A proline in a surface loop of YpbS, an uncharacterized protein from Bacillus subtilis, marks the site addressed here by an 87-residue helical minibinder. The loop also carries exposed backbone groups and a pair of arginines, and the nearby helices present glutamates and hydrophobic side chains. All structures and binding outcomes described here are computed, not measured.

Target sequence: MSEVHKAISAHSSKQHEHIKAFMRLENMRELAIEEAVAKCRNDEPYTTDAINEITEQMNQLAKKGIVPTRRLVSKEMVREYVSRM

Starting binder: HLSGEEEEAEEELRRILQTAVAIVRYVVFKESGGRTGFTIRLLEEEARDSVRSLSPSEVRKLRAIVAAIKSPDVRRKSLEFIDEALQ

Computed backbone of the complex, before any changes:
Amino acid sequence: MSEVHKAISAHSSKQHEHIKAFMRLENMRELAIEEAVAKCRNDEPYTTDAINEITEQMNQLAKKGIVPTRRLVSKEMVREYVSRM
Amino acid sequence: HLSGEEEEAEEELRRILQTAVAIVRYVVFKESGGRTGFTIRLLEEEARDSVRSLSPSEVRKLRAIVAAIKSPDVRRKSLEFIDEALQ
């Protein structure tokens, strides 16, 4: 159980389930980001479509509760990050 | 419109709570180890933007919520984040 859930003192099981779903999506987004960054580092073709499909699902959850919105990720953002590595 | 003022109050609370969650998720994520620097930077900027979108009164309420976090380490780092975001 995350400190986020404890700190906000959510009473309803709906808020608890929203936080759980958000954390699962956040982990999935991280894995998709790692894949895109690795491909970019290796000069392989990549997209950020998988990252952004997950991000859109997270933003749908944000409409229903207290979980935050997340930014879409562009290919340019990934390329710039890799260029500074 | 009775629902208008209630809706604005609910929207304010939602913004404050969403900001609190964004901060704590960043703090916890950063400390987890093994995470990519890209994701850490992304979460940091998302939380910073969220804090900066709040009014001074909303920030005061945010600080009160974060100050109630039971984990001392998470509480301290979250309060520090708010201060740094507002510089």

In the starting model, binder helix 1 lies against the target loop around P68, and binder Q18 hydrogen-bonds to the backbone of target A62, G65 and V67. In binder helix 2, F38 rests in a hydrophobic patch around target Y81, while E46 and D49 pair with target arginines. Swaps always refer to the binder. Each trial is compared with the baseline, the best design up to that point.

In trial 1, the R41F+S71H variant's predicted engagement with the target remains steady. Binder R41 in helix 2 lies against target Y81, near the like-charged R84, and binder S71, in a loop, touches target E3. Neither replacement holds a stable contact, which suggests that the original interactions add little on balance. The baseline is unchanged.

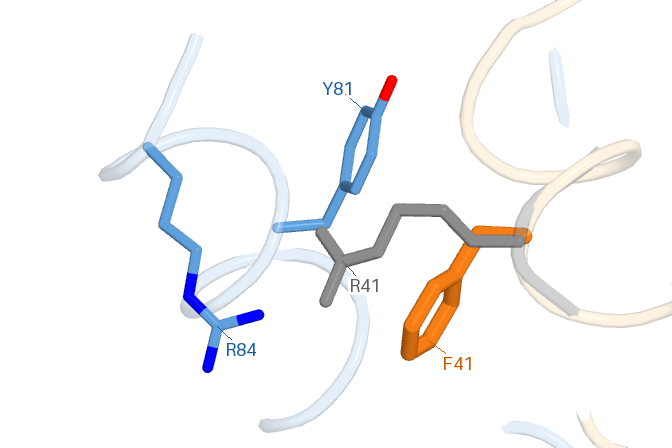
R41F near target Y81 and R84, with the old side chain in gray, the new one in orange and target residues in blue. Each close-up shows one of several predicted models, with close polar atoms joined by dashes; the discussion ignores those that don't recur across predictions.

In trial 2, variant R25L+F29Y is predicted to preserve affinity. In helix 1, binder L25 gives up the arginine's salt bridge to target E26, keeps M23 and reaches P68. The aromatic ring at binder position 29 moves from target E30 to M23 and E26. New nonpolar contact may offset the lost charge pair. Neither swap is kept.

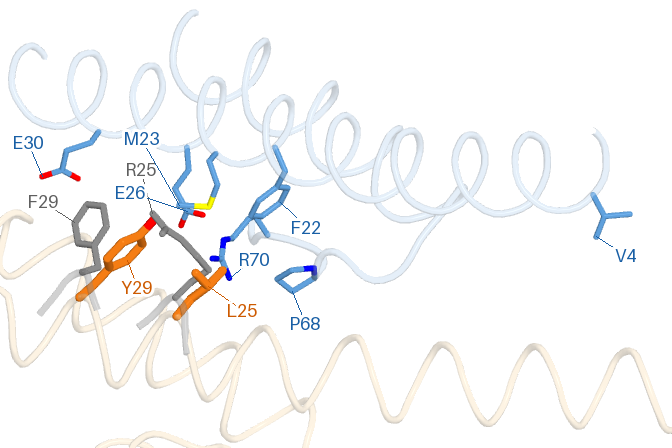
R25L+F29Y among target F22, M23, E26, E30 and P68.

Were the binder to take on Q18R+R35F+L42I, as in trial 3, the expected result would be a large loss of binding. The variant cannot be placed reliably on the target, so its contacts are unknown. In the baseline, binder Q18 bonds to the target backbone, loop residue R35 meets target E30, and L42 in helix 2 rests against target R29 and R71. Disrupting the glutamine's hydrogen bonds is a plausible cause, but no swap is isolated, and all are dropped.

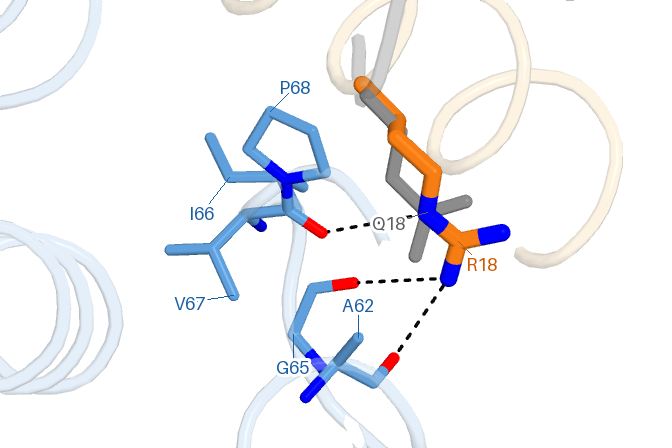
Q18R beside target A62, G65, I66, V67 and P68.

In trial 4, the V21F variant's modelled engagement intensifies slightly. Binder V21 in helix 1 touches target V4, I8 and P68. The larger phenylalanine keeps P68 and settles among target I19, F22, M23, I66 and V67, apparently filling a hydrophobic hollow between helix and loop that valine is too short to occupy. V21F enters the baseline.

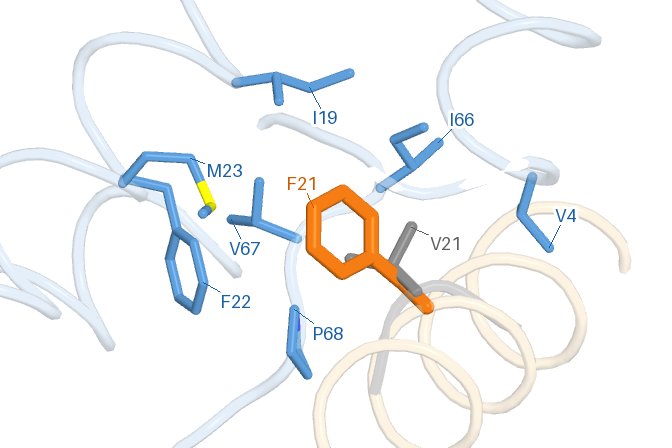
V21F with target I19, F22, M23, I66, V67 and P68.

In trial 5, variant R25L+D73N is computed to be affinity-preserving. Binder L25 again forfeits the salt bridge to target E26, but it adds contact with target F22 and P68 and removes a positive charge near target R70. These effects may cancel. Binder position 73, in helix 4, has no lasting contact in either form. The baseline stands.

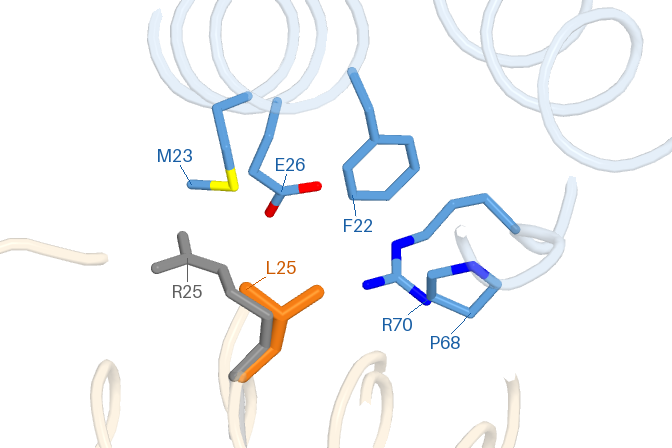
R25L with target F22, M23, E26, P68 and R70.

Were the binder to adopt F38L, as in trial 6, the predicted result would be a loss of binding. Binder F38 spans target I33, V37, V73, M77, V78 and Y81, and its backbone hydrogen-bonds to Y81. Leucine retains only the packing against I33, V78 and Y81. The smaller side chain probably covers this broad patch less well, and the swap is rejected.

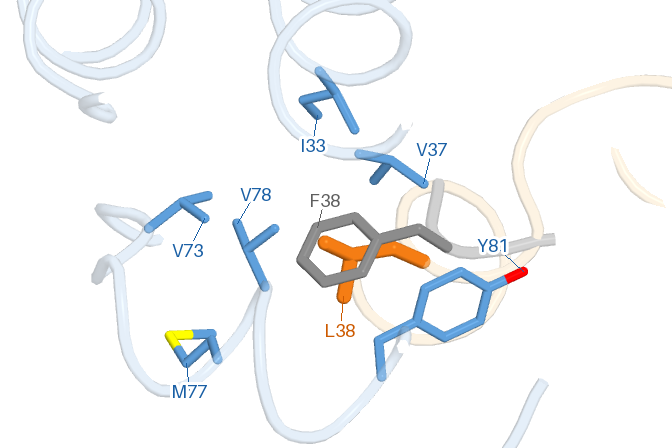
F38L against target I33, V37, V73, M77, V78 and Y81.

In trial 7, the R35F+L42Q variant's predicted engagement fades. Binder R35 only grazes target E34 in this baseline, whereas F35 lies against target E26 and E30, with no charge to complement them. Binder Q42 loses the leucine's packing against target R29 and R71 and merely brushes R70, R71 and M77. Either change could account for the decline, and neither is kept.

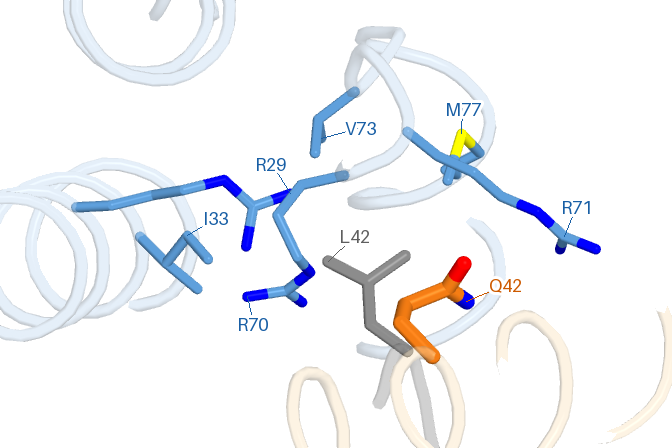
L42Q near target R29, R70, R71 and M77.

In trial 8, variant G37L+F38L is predicted to lower affinity. At the start of helix 2, binder L37 gains packing and a backbone hydrogen bond with target Y81, which glycine hardly reaches. Binder L38, however, holds only target V78 and Y81 from the phenylalanine's patch. The added contact next door does not appear to compensate, so the baseline remains.

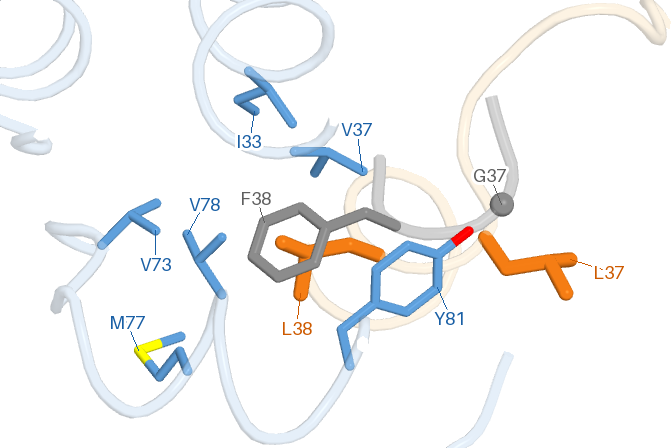
G37L+F38L with target I33, V37, V73, M77, V78 and Y81.

Were the binder to take on R35M+F38L, as in trial 9, the expected result would be a slight improvement in binding. Binder L38 is again limited to target V78 and Y81. In the binder loop, M35 now rests against target E30, and neighboring T36 gains a backbone hydrogen bond to the same glutamate. Because F38L alone does worse on this baseline, the comparison points to R35M, perhaps through better seating of the loop. Both swaps are carried forward.

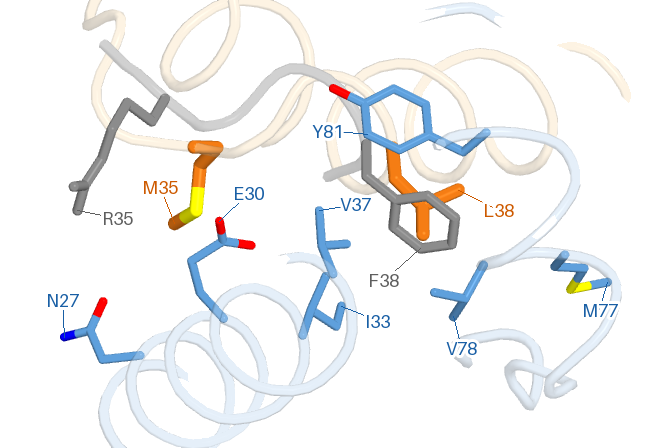
R35M+F38L with target N27, E30, I33, V78 and Y81.

In trial 10, the R25L+S50A+D83S variant's computed engagement intensifies. Binder L25 exchanges the salt bridge to target E26 for a nonpolar seat on F22, M23 and P68, and binder F29 also reaches target M23. Binder positions 50, in helix 2, and 83, in helix 4, make no stable contact before or after, although alanine generally favors helices. The earlier variants containing R25L are neutral, so the gain may depend on the accompanying swaps or on the altered baseline. All three swaps are retained.

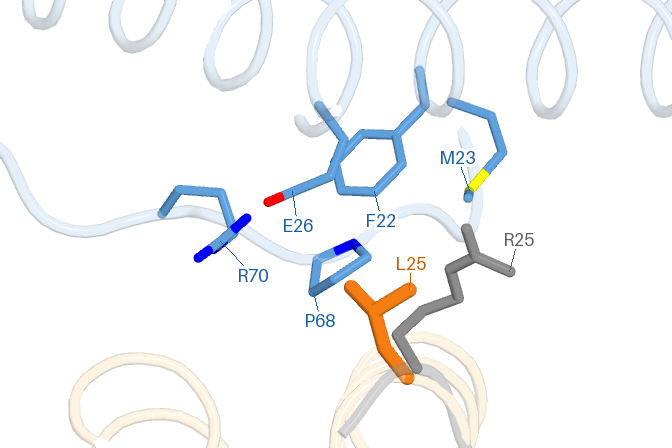
R25L beside target F22, M23, E26, P68 and R70.

In trial 11, variant E31A+R41M+E44R is modelled as affinity-lowering. Binder M41 removes the charge near target R84 and touches Y81, while binder positions 31, in helix 1, and 44, in helix 2, stay off the target. Elsewhere, binder Q18 loses its packing against target V67 and P68, and binder F21 loses target F22. The cost may therefore be an indirect shift of helix 1. The swaps are discarded.

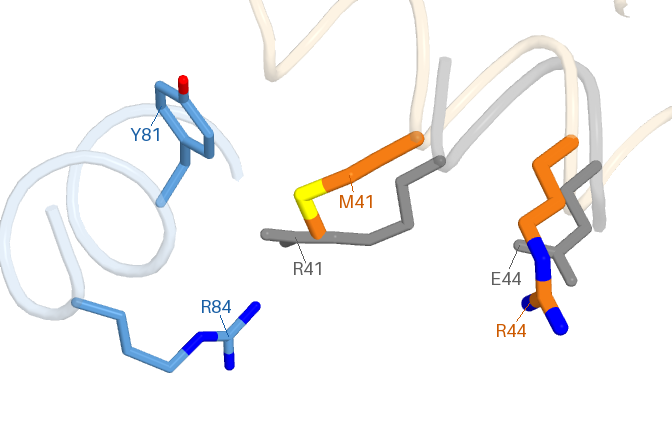
R41M+E44R with target Y81 and R84.

Were the binder to carry R41F, as in trial 12, no change in binding would be expected. The phenylalanine removes the like-charge pairing with target R84 but finds no steady partner, and binder E45 loses a salt bridge to target R71. Relieving that repulsion seems to bring no net benefit, and the baseline keeps R41.

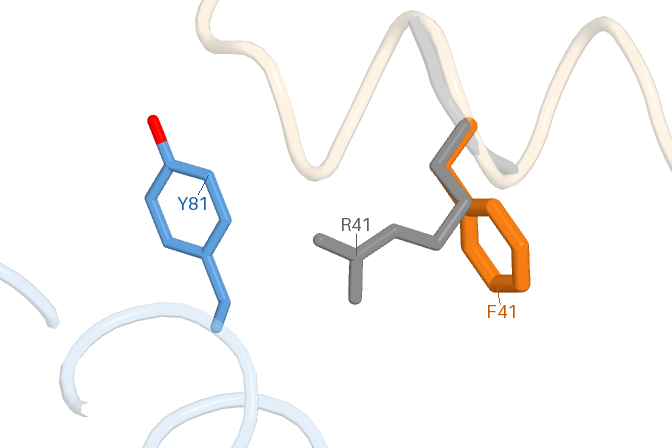
R41F beside target Y81.

In trial 13, the E58Q variant's predicted engagement holds steady. Binder position 58 lies in helix 3, away from the target, and neither glutamate nor glutamine makes a lasting contact. Its charge appears unimportant to the interface, and the swap is not adopted.

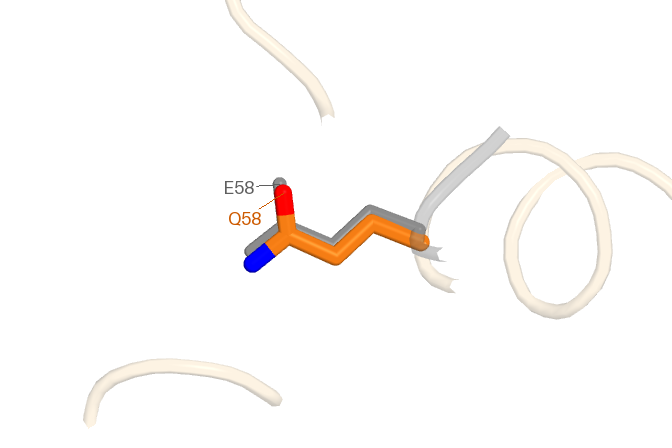
E58Q, with no target residue close enough to be drawn.

In trial 14, variant L43E is computed to lower affinity. Binder L43 in helix 2 lies against target R70. Glutamate keeps that contact and adds a salt bridge, but it also comes close to the negatively charged target E26, and binder Q18 and F21 lose some packing. Repulsion and the cost of stripping water from a carboxylate may outweigh the new charge pair. L43 stays.

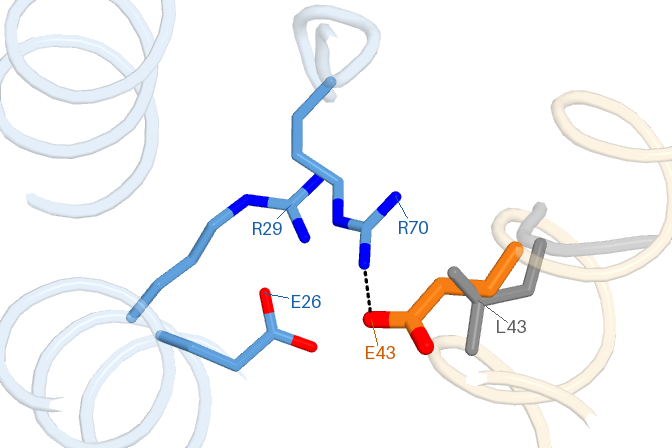
L43E among target E26, R29 and R70.

Were the binder to take on G37V+E46D, as in trial 15, the predicted result would be a loss of binding. Valine at binder position 37 touches target Y81 but lacks the backbone hydrogen bond that glycine makes in this baseline. Binder D46 forms salt bridges with target R70 and R71, yet the shorter side chain loses the glutamate's hydrogen bond to the R71 backbone. Either missing bond could matter more than the added charge pair. The baseline is unchanged.

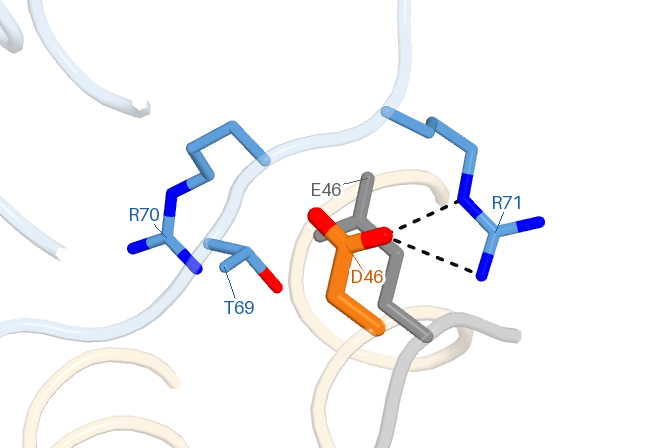
E46D with target T69, R70 and R71.

In trial 16, the M35R+S71N+V74T variant's modelled engagement stays level. Binder R35 keeps the methionine's contact with target E30 and adds a salt bridge to E26 and a hydrogen bond to N27. Binder N71, in a loop, and T74, in helix 4, both newly reach target E3. These extra polar contacts yield no net gain, possibly because water competes for them, and the swaps are left out.

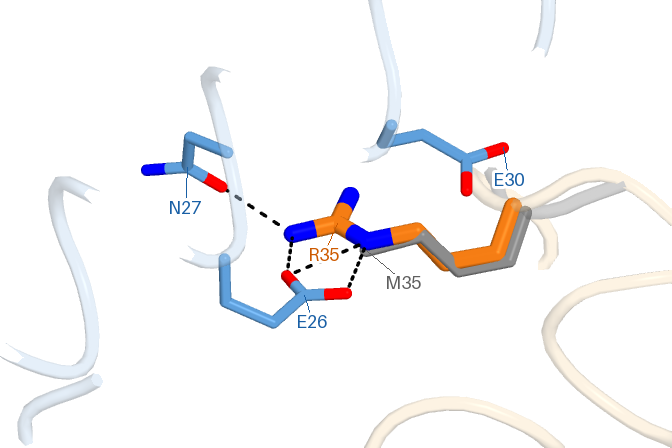
M35R with target E26, N27 and E30.

In trial 17, variant Q18I+T36M+E45Y is predicted to lower affinity sharply. Binder I18 still lies against target I66, V67 and P68, but its side chain cannot hydrogen-bond to the target backbone. Binder M36 loses the threonine's side-chain bond to target E30 while reaching E34 and V37, and binder Y45 gives up the salt bridge to target R71. Each swap removes a polar interaction, so the penalty may be shared. None is kept.

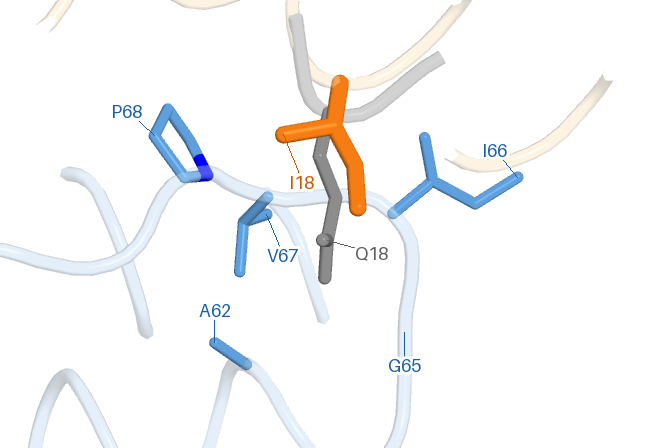
Q18I against target A62, G65, I66, V67 and P68.

Were the binder to adopt Q18Y+E46Y, as in trial 18, the expected result would be a large loss of binding. Binder Y18 touches only target I66, with none of the glutamine's hydrogen bonds. Binder Y46 meets target P68 in place of the glutamate's bonds to R70 and R71. Bulky rings seem poorly matched to these polar sites, though their separate effects are unresolved. The baseline stands.

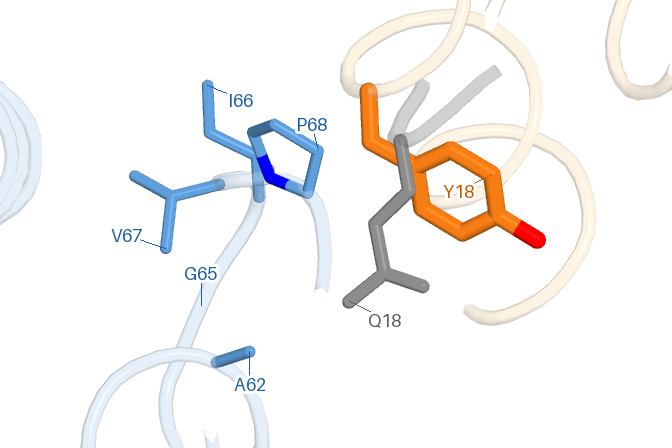
Q18Y beside target A62, G65, I66, V67 and P68.

In trial 19, the F21V+R41L variant's predicted engagement fades. Binder V21 withdraws from target I19, F22, I66 and V67, touching V4, I8 and P68 as it does in the starting design. Binder L41 gains contact with target Y81. Emptying the hollow is the likelier cause, in line with trial 4, although R41L is not tested alone. Both swaps are rejected.

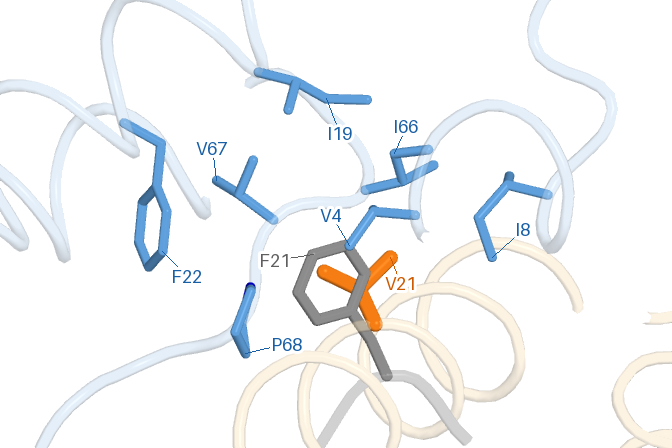
F21V with target V4, I8, I19, F22, I66, V67 and P68.

The best design is the baseline established in trial 10, which carries V21F+R25L+R35M+F38L+S50A+D83S. It is predicted to bind far better than the starting design, and its interface is modelled with confidence.

Final binder: HLSGEEEEAEEELRRILQTAFAIVLYVVFKESGGMTGLTIRLLEEEARDAVRSLSPSEVRKLRAIVAAIKSPDVRRKSLEFISEALQ

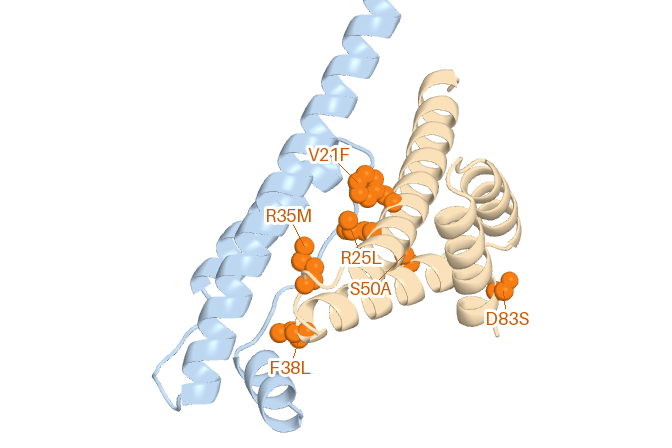
The final complex, with the target in pale blue, the binder in pale orange and the side chains that differ from the start as orange spheres.

The predictions favor a binder that combines hydrophobic packing around target P68 with hydrogen bonds to the target backbone. On binder helix 1, this means glutamine at position 18 for target A62, G65 and V67, and phenylalanine at 21 for the hollow beside target I19 and F22. Every variant lacking Q18 fares far worse, though each also carries other swaps. Leucine at binder position 25 fits the adjoining nonpolar surface, but its own contribution is uncertain.

In the binder loop and helix 2, the favored arrangement places M35, T36 and T39 against target E30, and G37 and a hydrophobic residue at 38 against target Y81. Leucine serves at 38 alongside M35, but does worse than phenylalanine when introduced alone. Target R70 and R71 are met by binder L43 and the acidic E45, E46 and D49, with glutamate at 46 long enough to reach the target backbone. The predictions disfavor a small side chain at binder position 21, an acid at 43, and combinations that trade the hydrogen-bonding residues for hydrophobic bulk. An added salt bridge is not in itself a sign of stronger predicted binding to this target.